Client: The target is the DUF1488 domain-containing protein from Cupriavidus, and the binder is a nanobody.
Target sequence: MSTAFLIFNPAPSEDGEQIGFSIAANGEDRSGFVSRSALDELAQGQIGSHLDIFERNLDRIQEVALQKWSEDPSLNPLMLGDHDF
Starting nanobody, numbered straight along the chain: EVQLVESGGGLVEAGGSLRLSCVASGLTTDNFAMAWFRQVPGQEREFVSHIRWRSGSTYYADSVKGRFTISRDNAKNAMYLQMNELKPDDTAVYYCAAIDLSPGGGGGGRVSWFWGQGTQVTVSS

The two are predicted to dock like this:
Amino acid sequence: MSTAFLIFNPAPSEDGEQIGFSIAANGEDRSGFVSRSALDELAQGQIGSHLDIFERNLDRIQEVALQKWSEDPSLNPLMLGDHDF
Amino acid sequence: EVQLVESGGGLVEAGGSLRLSCVASGLTTDNFAMAWFRQVPGQEREFVSHIRWRSGSTYYADSVKGRFTISRDNAKNAMYLQMNELKPDDTAVYYCAAIDLSPGGGGGGRVSWFWGQGTQVTVSS
Repeated sequence: MSTAFLIFNPAPSEDGEQIGFSIAANGEDRSGFVSRSALDELAQGQIGSHLDIFERNLDRIQEVALQKWSEDPSLNPLMLGDHDF
Repeated sequence: EVQLVESGGGLVEAGGSLRLSCVASGLTTDNFAMAWFRQVPGQEREFVSHIRWRSGSTYYADSVKGRFTISRDNAKNAMYLQMNELKPDDTAVYYCAAIDLSPGGGGGGRVSWFWGQGTQVTVSS
């Protein structure tokens, strides 16, 4: 069965190595992170900050996040690396 | 205050179509999503579809994909669900829902949906 799953509120992590985001999934308080290396791979020559790249690729990041979470719903925070794309 | 008003429910024969509407008020940004959920008495609410308001991006539950279409009209602050090839299993109360996706809308606390009152859809065989 499908679940409501929306990612939002992206922001750089304090160390600059990731973009953190919030997950709205049926009232659970969850968060996720996508690594710099994953964003570099998503960029494929796109110009912009990692936050810009995140926002331009929001649908793809959400698709990958949902798939990974569906395989192991215990993951919190949800960590996305380059191998997930 | 966010208010959501559904309409368009009714009785329809299997194989038929209905179009649900939801008019929203009180949302102060365009960074939100709207959704349809449905509920059969004695069961938990089931996700049906959502749409991101700013981008128009859509997502569907597997059980309705290909039969239902979610859409929006920015000028009317309205969301629609076109339901085709209806089956008796689609019988439920359908709820419009909205969620504020802006910074601070989800904060560090629980993320929750605003809900409409629901509209009954009954599909007879």
Everything said here about binding comes out of a computer model; none of it has been measured.

Client: The first design carries one mutation, L101F, in CDR3. What happens?

Consultant: The modelled interaction gets weaker, so the starting nanobody stays the reference. There, the binder's Leu101 rests against the target's Phe8. With Phe101 the model finds no reliable placement, so no new contact can be read. Phe is larger than Leu, and perhaps it doesn't fit this loop as it stands.

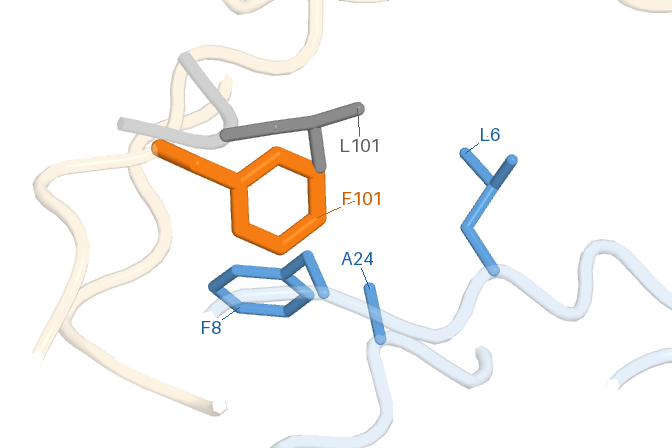
L101F laid onto the earlier design's pose, with the target's Leu6, Phe8 and Ala24 in blue, the old side chain in gray and the new one in orange. Dashes in these pictures mark polar contacts in a single prediction; the discussion ignores those that don't recur across predictions.

Client: Next is P103D, also in CDR3 and again on the starting nanobody. How does it fare?

Consultant: It is expected to be a weaker binder, and the reference is unchanged. Pro103 only grazes the target's Asn9, so little direct contact is at stake. Asp103 brings a negative charge, which may suit this edge poorly, but the modelled placement is too uncertain to show why.

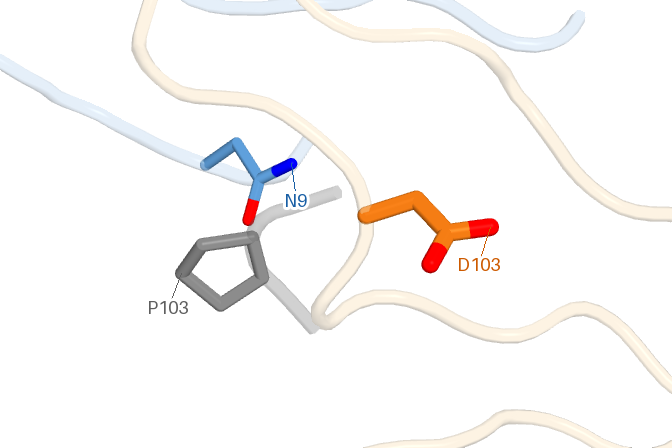
P103D, with the target's Asn9.

Client: Now R52P + R110N, which changes one arginine in CDR2 and one in CDR3. What does the pair do?

Consultant: The modelled interaction gets much weaker, and the reference stays. The binder's Arg52 is busy: its side chain lies along the target's Leu6 and Leu58 and hydrogen-bonds to Gln62 and to the backbone of Ile7. Arg110 merely skims Gly27, Glu28 and Asp29. Neither replacement gets a trustworthy pose. Proline has no polar side chain to replace Arg52's hydrogen bonds, which is a likely part of the loss, though the two mutations aren't separated.

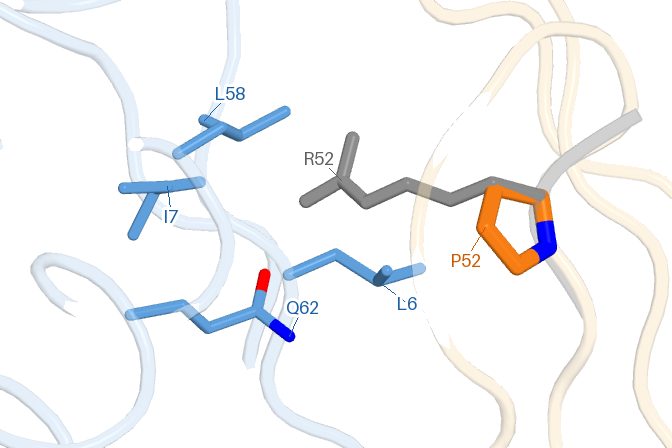
R52P laid onto the earlier design's pose, with the target's Leu6, Ile7, Leu58 and Gln62.

Client: L101F returns here with company, all of it in CDR3: L101F + G107S + V111A. Does the company matter?

Consultant: It does. This design is expected to be a much stronger binder and becomes the reference, so all three mutations carry forward. Phe101 now reaches both Leu6 and Phe8 of the target, and its backbone hydrogen-bonds to Asn9. Ser107, where glycine had no steady contact, settles by Gly20 and Phe33. Ala111 still touches Phe8.

The whole pose shifts. The binder's Asn31 gains a hydrogen bond to Asn9, Gly109's backbone gains one to Ser22, and Arg110 forms a salt bridge with Asp29. In exchange, His50 loses its hydrogen bond to the backbone of Phe5, and Trp113 leaves Leu6. Since L101F alone does worse, its value seems to depend on at least one partner; the smaller Ala111 may make room for the ring.

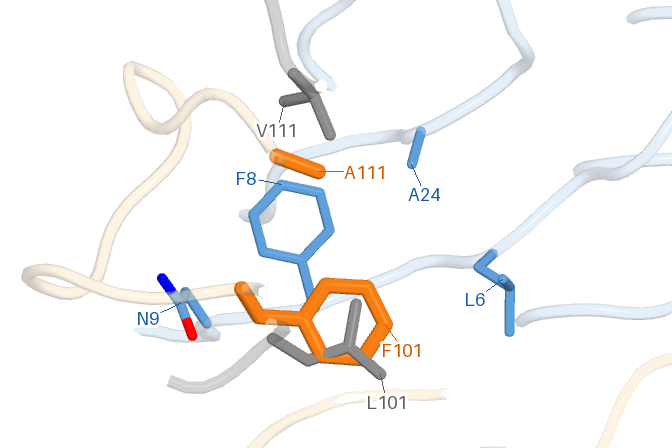
L101F + V111A, with the target's Leu6, Phe8, Asn9 and Ala24.

Client: On that new reference, G109S + R110G alters two neighbors in CDR3. Stronger or weaker?

Consultant: Neither; the modelled interaction is about as strong as before, and the reference stays. Arg110's salt bridge with the target's Asp29 disappears, and Gly110 just brushes Phe8. Ser109 gives up the backbone hydrogen bond to Ser22 but makes one to Asp29. Asn31 also loses its bond to Asn9. Ser109's new polar contact may offset part of what goes missing.

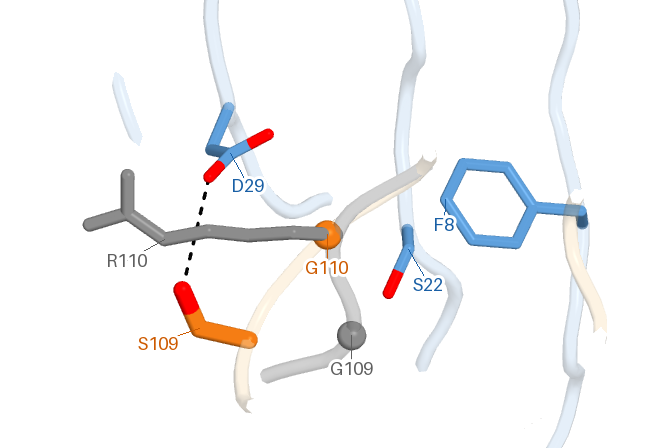
G109S + R110G, with the target's Phe8, Ser22 and Asp29.

Client: What about S107T, a slightly larger side chain at a CDR3 position that has already changed once?

Consultant: Predicted binding hardly moves, and Ser107 stays in the reference. Thr107 keeps the target's Gly20 and Phe33 and adds Ser31, while Phe101's backbone loses its hydrogen bond to Asn9. The two residues are close in size and polarity, which fits the small effect.

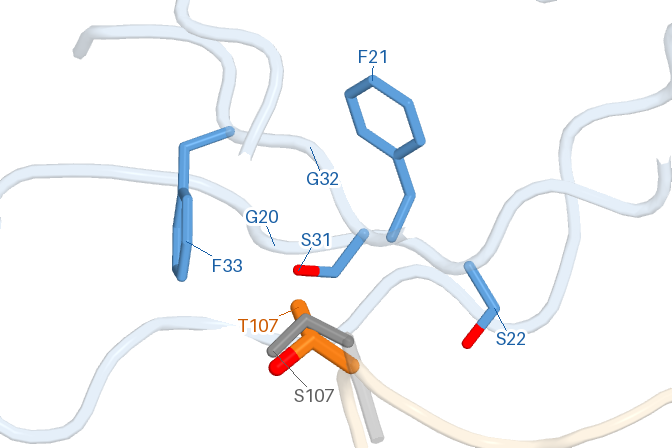
S107T, with the target's Gly20, Phe21, Ser22, Ser31, Gly32 and Phe33.

Client: Then A33Y + G104L + G106K puts larger side chains at one CDR1 position and two in CDR3. What is the result?

Consultant: This design is expected to be a much weaker binder, so the reference holds. In the reference, the small Ala33 sits against the target's Leu6. Gly104's backbone hydrogen-bonds to Asn9, and Gly106's backbone bonds to both Asn9 and Ser22. None of the three replacements has a dependable pose. Added bulk where the binder lies close to the target is a plausible cause, but the design can't say which mutation does the harm.

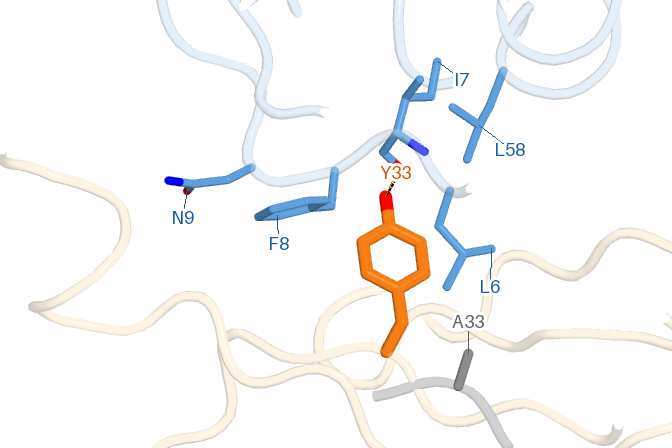
A33Y, with the target's Leu6, Ile7, Phe8, Asn9 and Leu58.

Client: H50L is a single mutation in CDR2, swapping a polar ring for a greasy chain. What does it do?

Consultant: The modelled interaction gets much weaker, and His50 stays in the reference. Leu50 still touches the target's Leu6, just as His50 does, so that contact isn't what fails. The changes are around it: the binder's Ala33 and Arg52 lose Leu6, and Tyr59 trades Leu66 for a hydrogen bond to Asp59. The lost polarity may matter, but these contacts don't fully account for so large a drop.

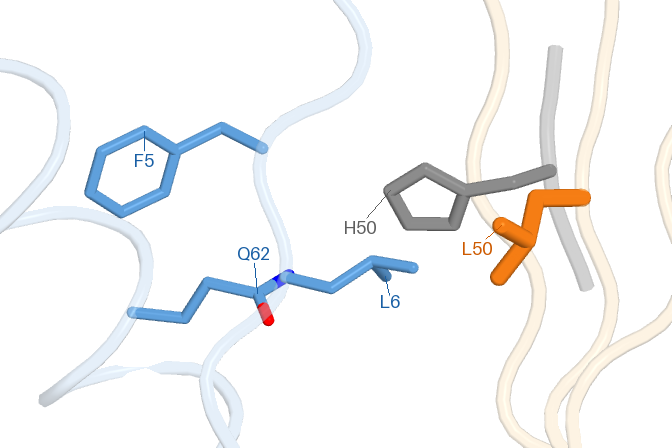
H50L, with the target's Phe5, Leu6 and Gln62.

Client: Back in CDR3, F101M + G106W changes the newly placed Phe and a glycine. How does that come out?

Consultant: Much weaker, by the model's estimate, with no change of reference. Phe101 had covered the target's Leu6 and Phe8, and Gly106's backbone had bonded to Asn9 and Ser22. Neither new residue is placed with confidence. Met101 is greasy but not aromatic, and Trp106 is far bulkier than glycine; either could be to blame.

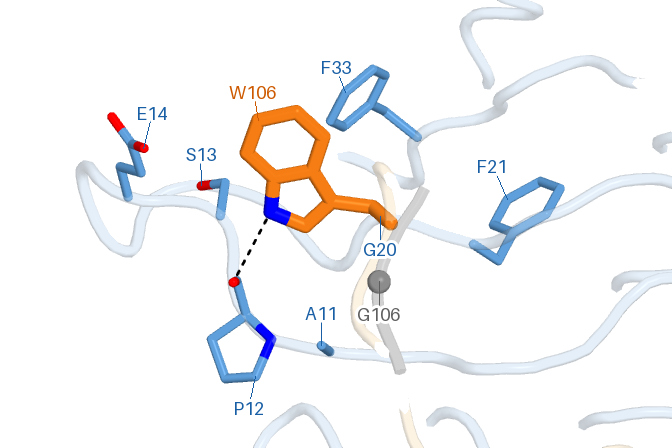
G106W, with the target's Ala11, Pro12, Ser13, Glu14, Gly20, Phe21 and Phe33.

Client: F101Y + P103L + G109V keeps an aromatic ring at 101 and changes two more CDR3 positions. What then?

Consultant: The modelled interaction gets much weaker again, and the reference stands. At stake are Phe101's contacts with the target's Leu6 and Phe8, the backbone hydrogen bonds from Phe101 and Pro103 to Asn9, and the one from Gly109 to Ser22. No reliable pose shows what becomes of them. Tyr101 would bring a polar hydroxyl to a greasy patch, which may hurt, but the bundle hides each mutation's share.

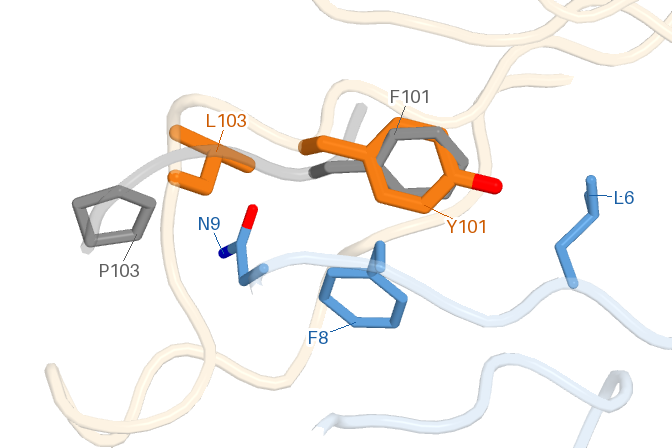
F101Y + P103L laid onto the earlier design's pose, with the target's Leu6, Phe8 and Asn9.

Client: P103S tests position 103 alone again, now on the improved reference. What changes?

Consultant: This one is expected to be a stronger binder, and Ser103 joins the reference. Its own contact actually shrinks: Pro103's backbone hydrogen bond to the target's Asn9 gives way to a glancing touch. The gains lie elsewhere in CDR3, where Gly106 forms a backbone-to-backbone hydrogen bond with Ser22 and Trp113 settles on Gly27. Those probably help, though why serine brings them about isn't clear from the contacts.

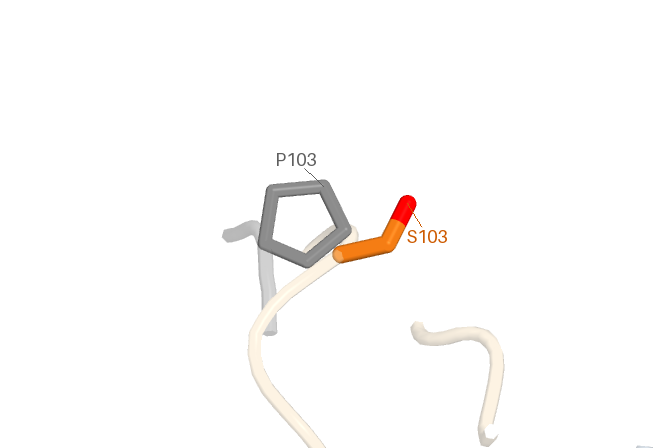
P103S, with no target residue close enough to be drawn.

Client: R54S + G105T pairs a CDR2 mutation with one in CDR3. Where does it land?

Consultant: The modelled interaction gets stronger, so both mutations enter the reference. Position 54 has no steady contact with the target before or after. Thr105 grazes Asn9, as glycine did, and now Ala11 too. His50 regains its hydrogen bond to the backbone of Phe5, while Arg52 lets go of Leu6. The recovered polar contact may contribute, but credit can't be divided between the two mutations.

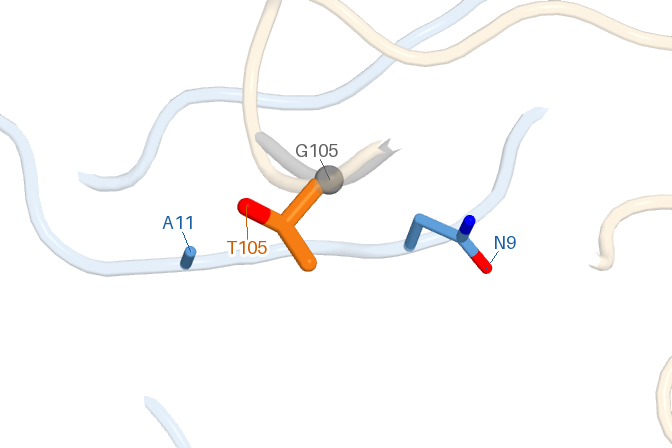
G105T, with the target's Asn9 and Ala11.

Client: G108S adds a small polar side chain further along CDR3. Any effect?

Consultant: Practically none is predicted, and Gly108 remains in the reference. Glycine and serine alike just skim the target's Ser22. A small side chain that finds no new partner would be expected to change little.

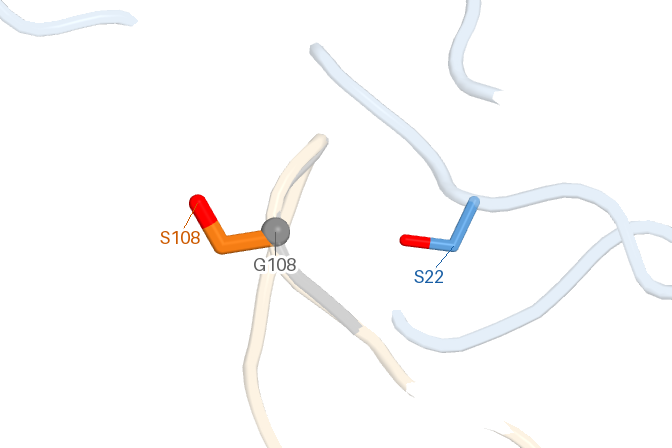
G108S, with the target's Ser22.

Client: What do the predictions say about G104L + G109D, two more CDR3 glycines?

Consultant: They call for a much weaker binder, and the reference is kept. Both glycines use their backbones, Gly104 to hydrogen-bond with the target's Asn9 and Gly109 with Ser22. The new pose can't be trusted. Asp109 could be repelled by the target's Asp29, which Ser109 reached in an earlier design, but Leu104's bulk may be as much at fault.

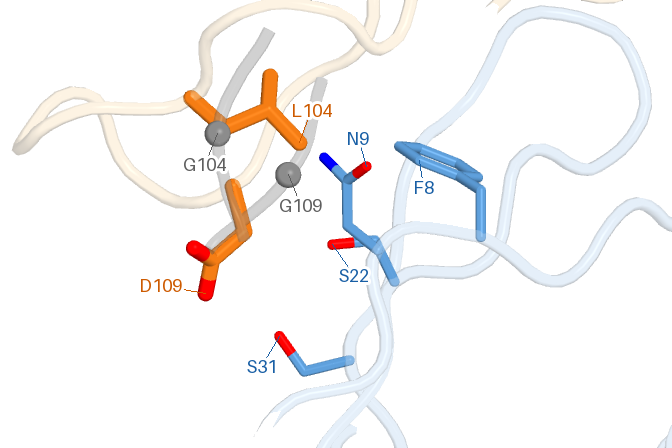
G104L + G109D, with the target's Phe8, Asn9, Ser22 and Ser31.

Client: H50F gives CDR2 position 50 an aromatic, nonpolar ring. Does that serve?

Consultant: Not as well as histidine: the modelled interaction gets weaker, and the reference is unchanged. Phe50 touches more of the target, namely Ala4, Phe5 and Leu6, and Arg52 regains Leu6. But His50's hydrogen bond to the backbone of Phe5 is gone, Ala33 leaves Leu6, and Phe47's backbone loses its bond to Ser2. Phe's nonpolar side chain can't replace the lost hydrogen bond, a likely reason for the drop.

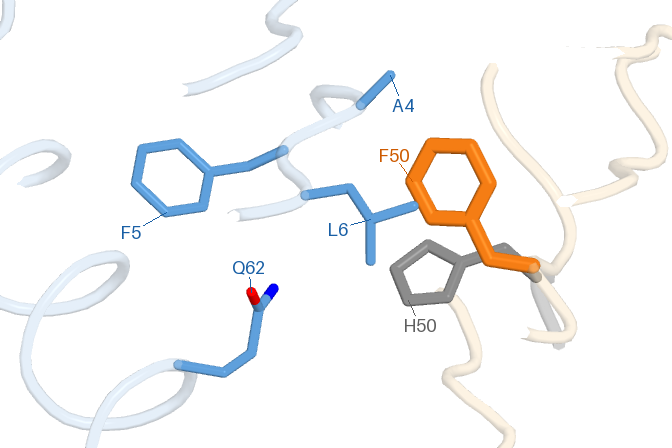
H50F, with the target's Ala4, Phe5, Leu6 and Gln62.

Client: And N31I + R52M + W113Y, with one mutation in each CDR?

Consultant: It is expected to be a much weaker binder, so the reference survives. Asn31 had hydrogen-bonded to the target's Asn9, Arg52 to Gln62 and the backbone of Ile7 while lying on Leu58, and Trp113 had rested on Gly27. All three replacements lack a confident placement. Ile and Met can't supply the lost side-chain hydrogen bonds, which probably contributes, though the shares stay unknown.

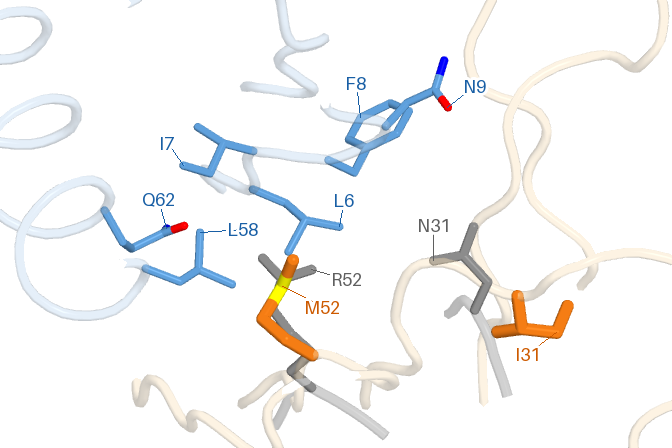
N31I + R52M, with the target's Ile7, Asn9, Leu58 and Gln62 among the residues drawn.

Client: Which design stands best at the end, and how far has it come?

Consultant: The best is the reference carrying R54S + L101F + P103S + G105T + G107S + V111A. It is expected to be a much stronger binder than the starting nanobody.
Final nanobody: EVQLVESGGGLVEAGGSLRLSCVASGLTTDNFAMAWFRQVPGQEREFVSHIRWSSGSTYYADSVKGRFTISRDNAKNAMYLQMNELKPDDTAVYYCAAIDFSSGTGSGGRASWFWGQGTQVTVSS

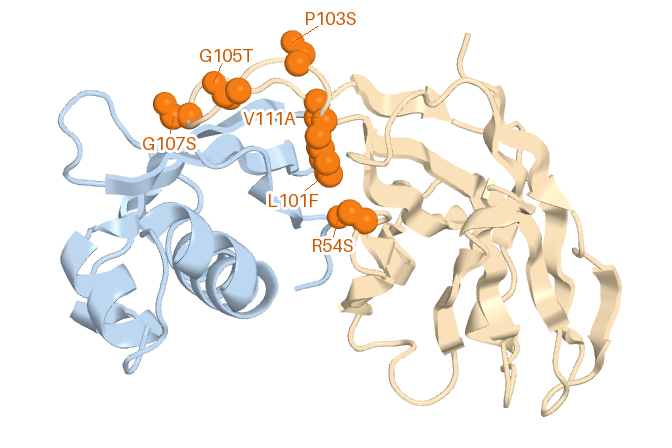
The whole final complex, with the target in pale blue, the binder in pale orange and the side chains that differ from the start as orange spheres.

Client: So what does this target want from a binder?

Consultant: The predictions favor a greasy center with polar contacts around it. At the center, Phe101 covers the target's Leu6 and Phe8, but it helps only alongside G107S + V111A; Met and Tyr there appear only in designs that fail. Position 50 wants histidine, which touches Leu6 and can bond to the backbone of Phe5. Leu and Phe each do worse there on their own.

Arg52 looks worth keeping for Gln62, Leu58 and the backbone of Ile7, since both designs that replace it fall far, though always with other mutations. Asn31, Ala33 and Trp113 deserve the same caution on the same kind of mixed evidence.

In CDR3, Gly104 and Gly106 meet Asn9 and Ser22 through their backbones, and every design that puts a large side chain there does much worse, again in combination. Position 103 favors serine and disfavors aspartate. Serine or threonine suits 107, and 108 accepts glycine or serine. Position 109 tolerates serine when paired with R110G, a pair that also suggests the salt bridge to Asp29 is dispensable; valine and aspartate at 109 occur only in failing designs. What to avoid, then, is bulk at the close-lying glycines, and nonpolar replacements where a side chain makes hydrogen bonds.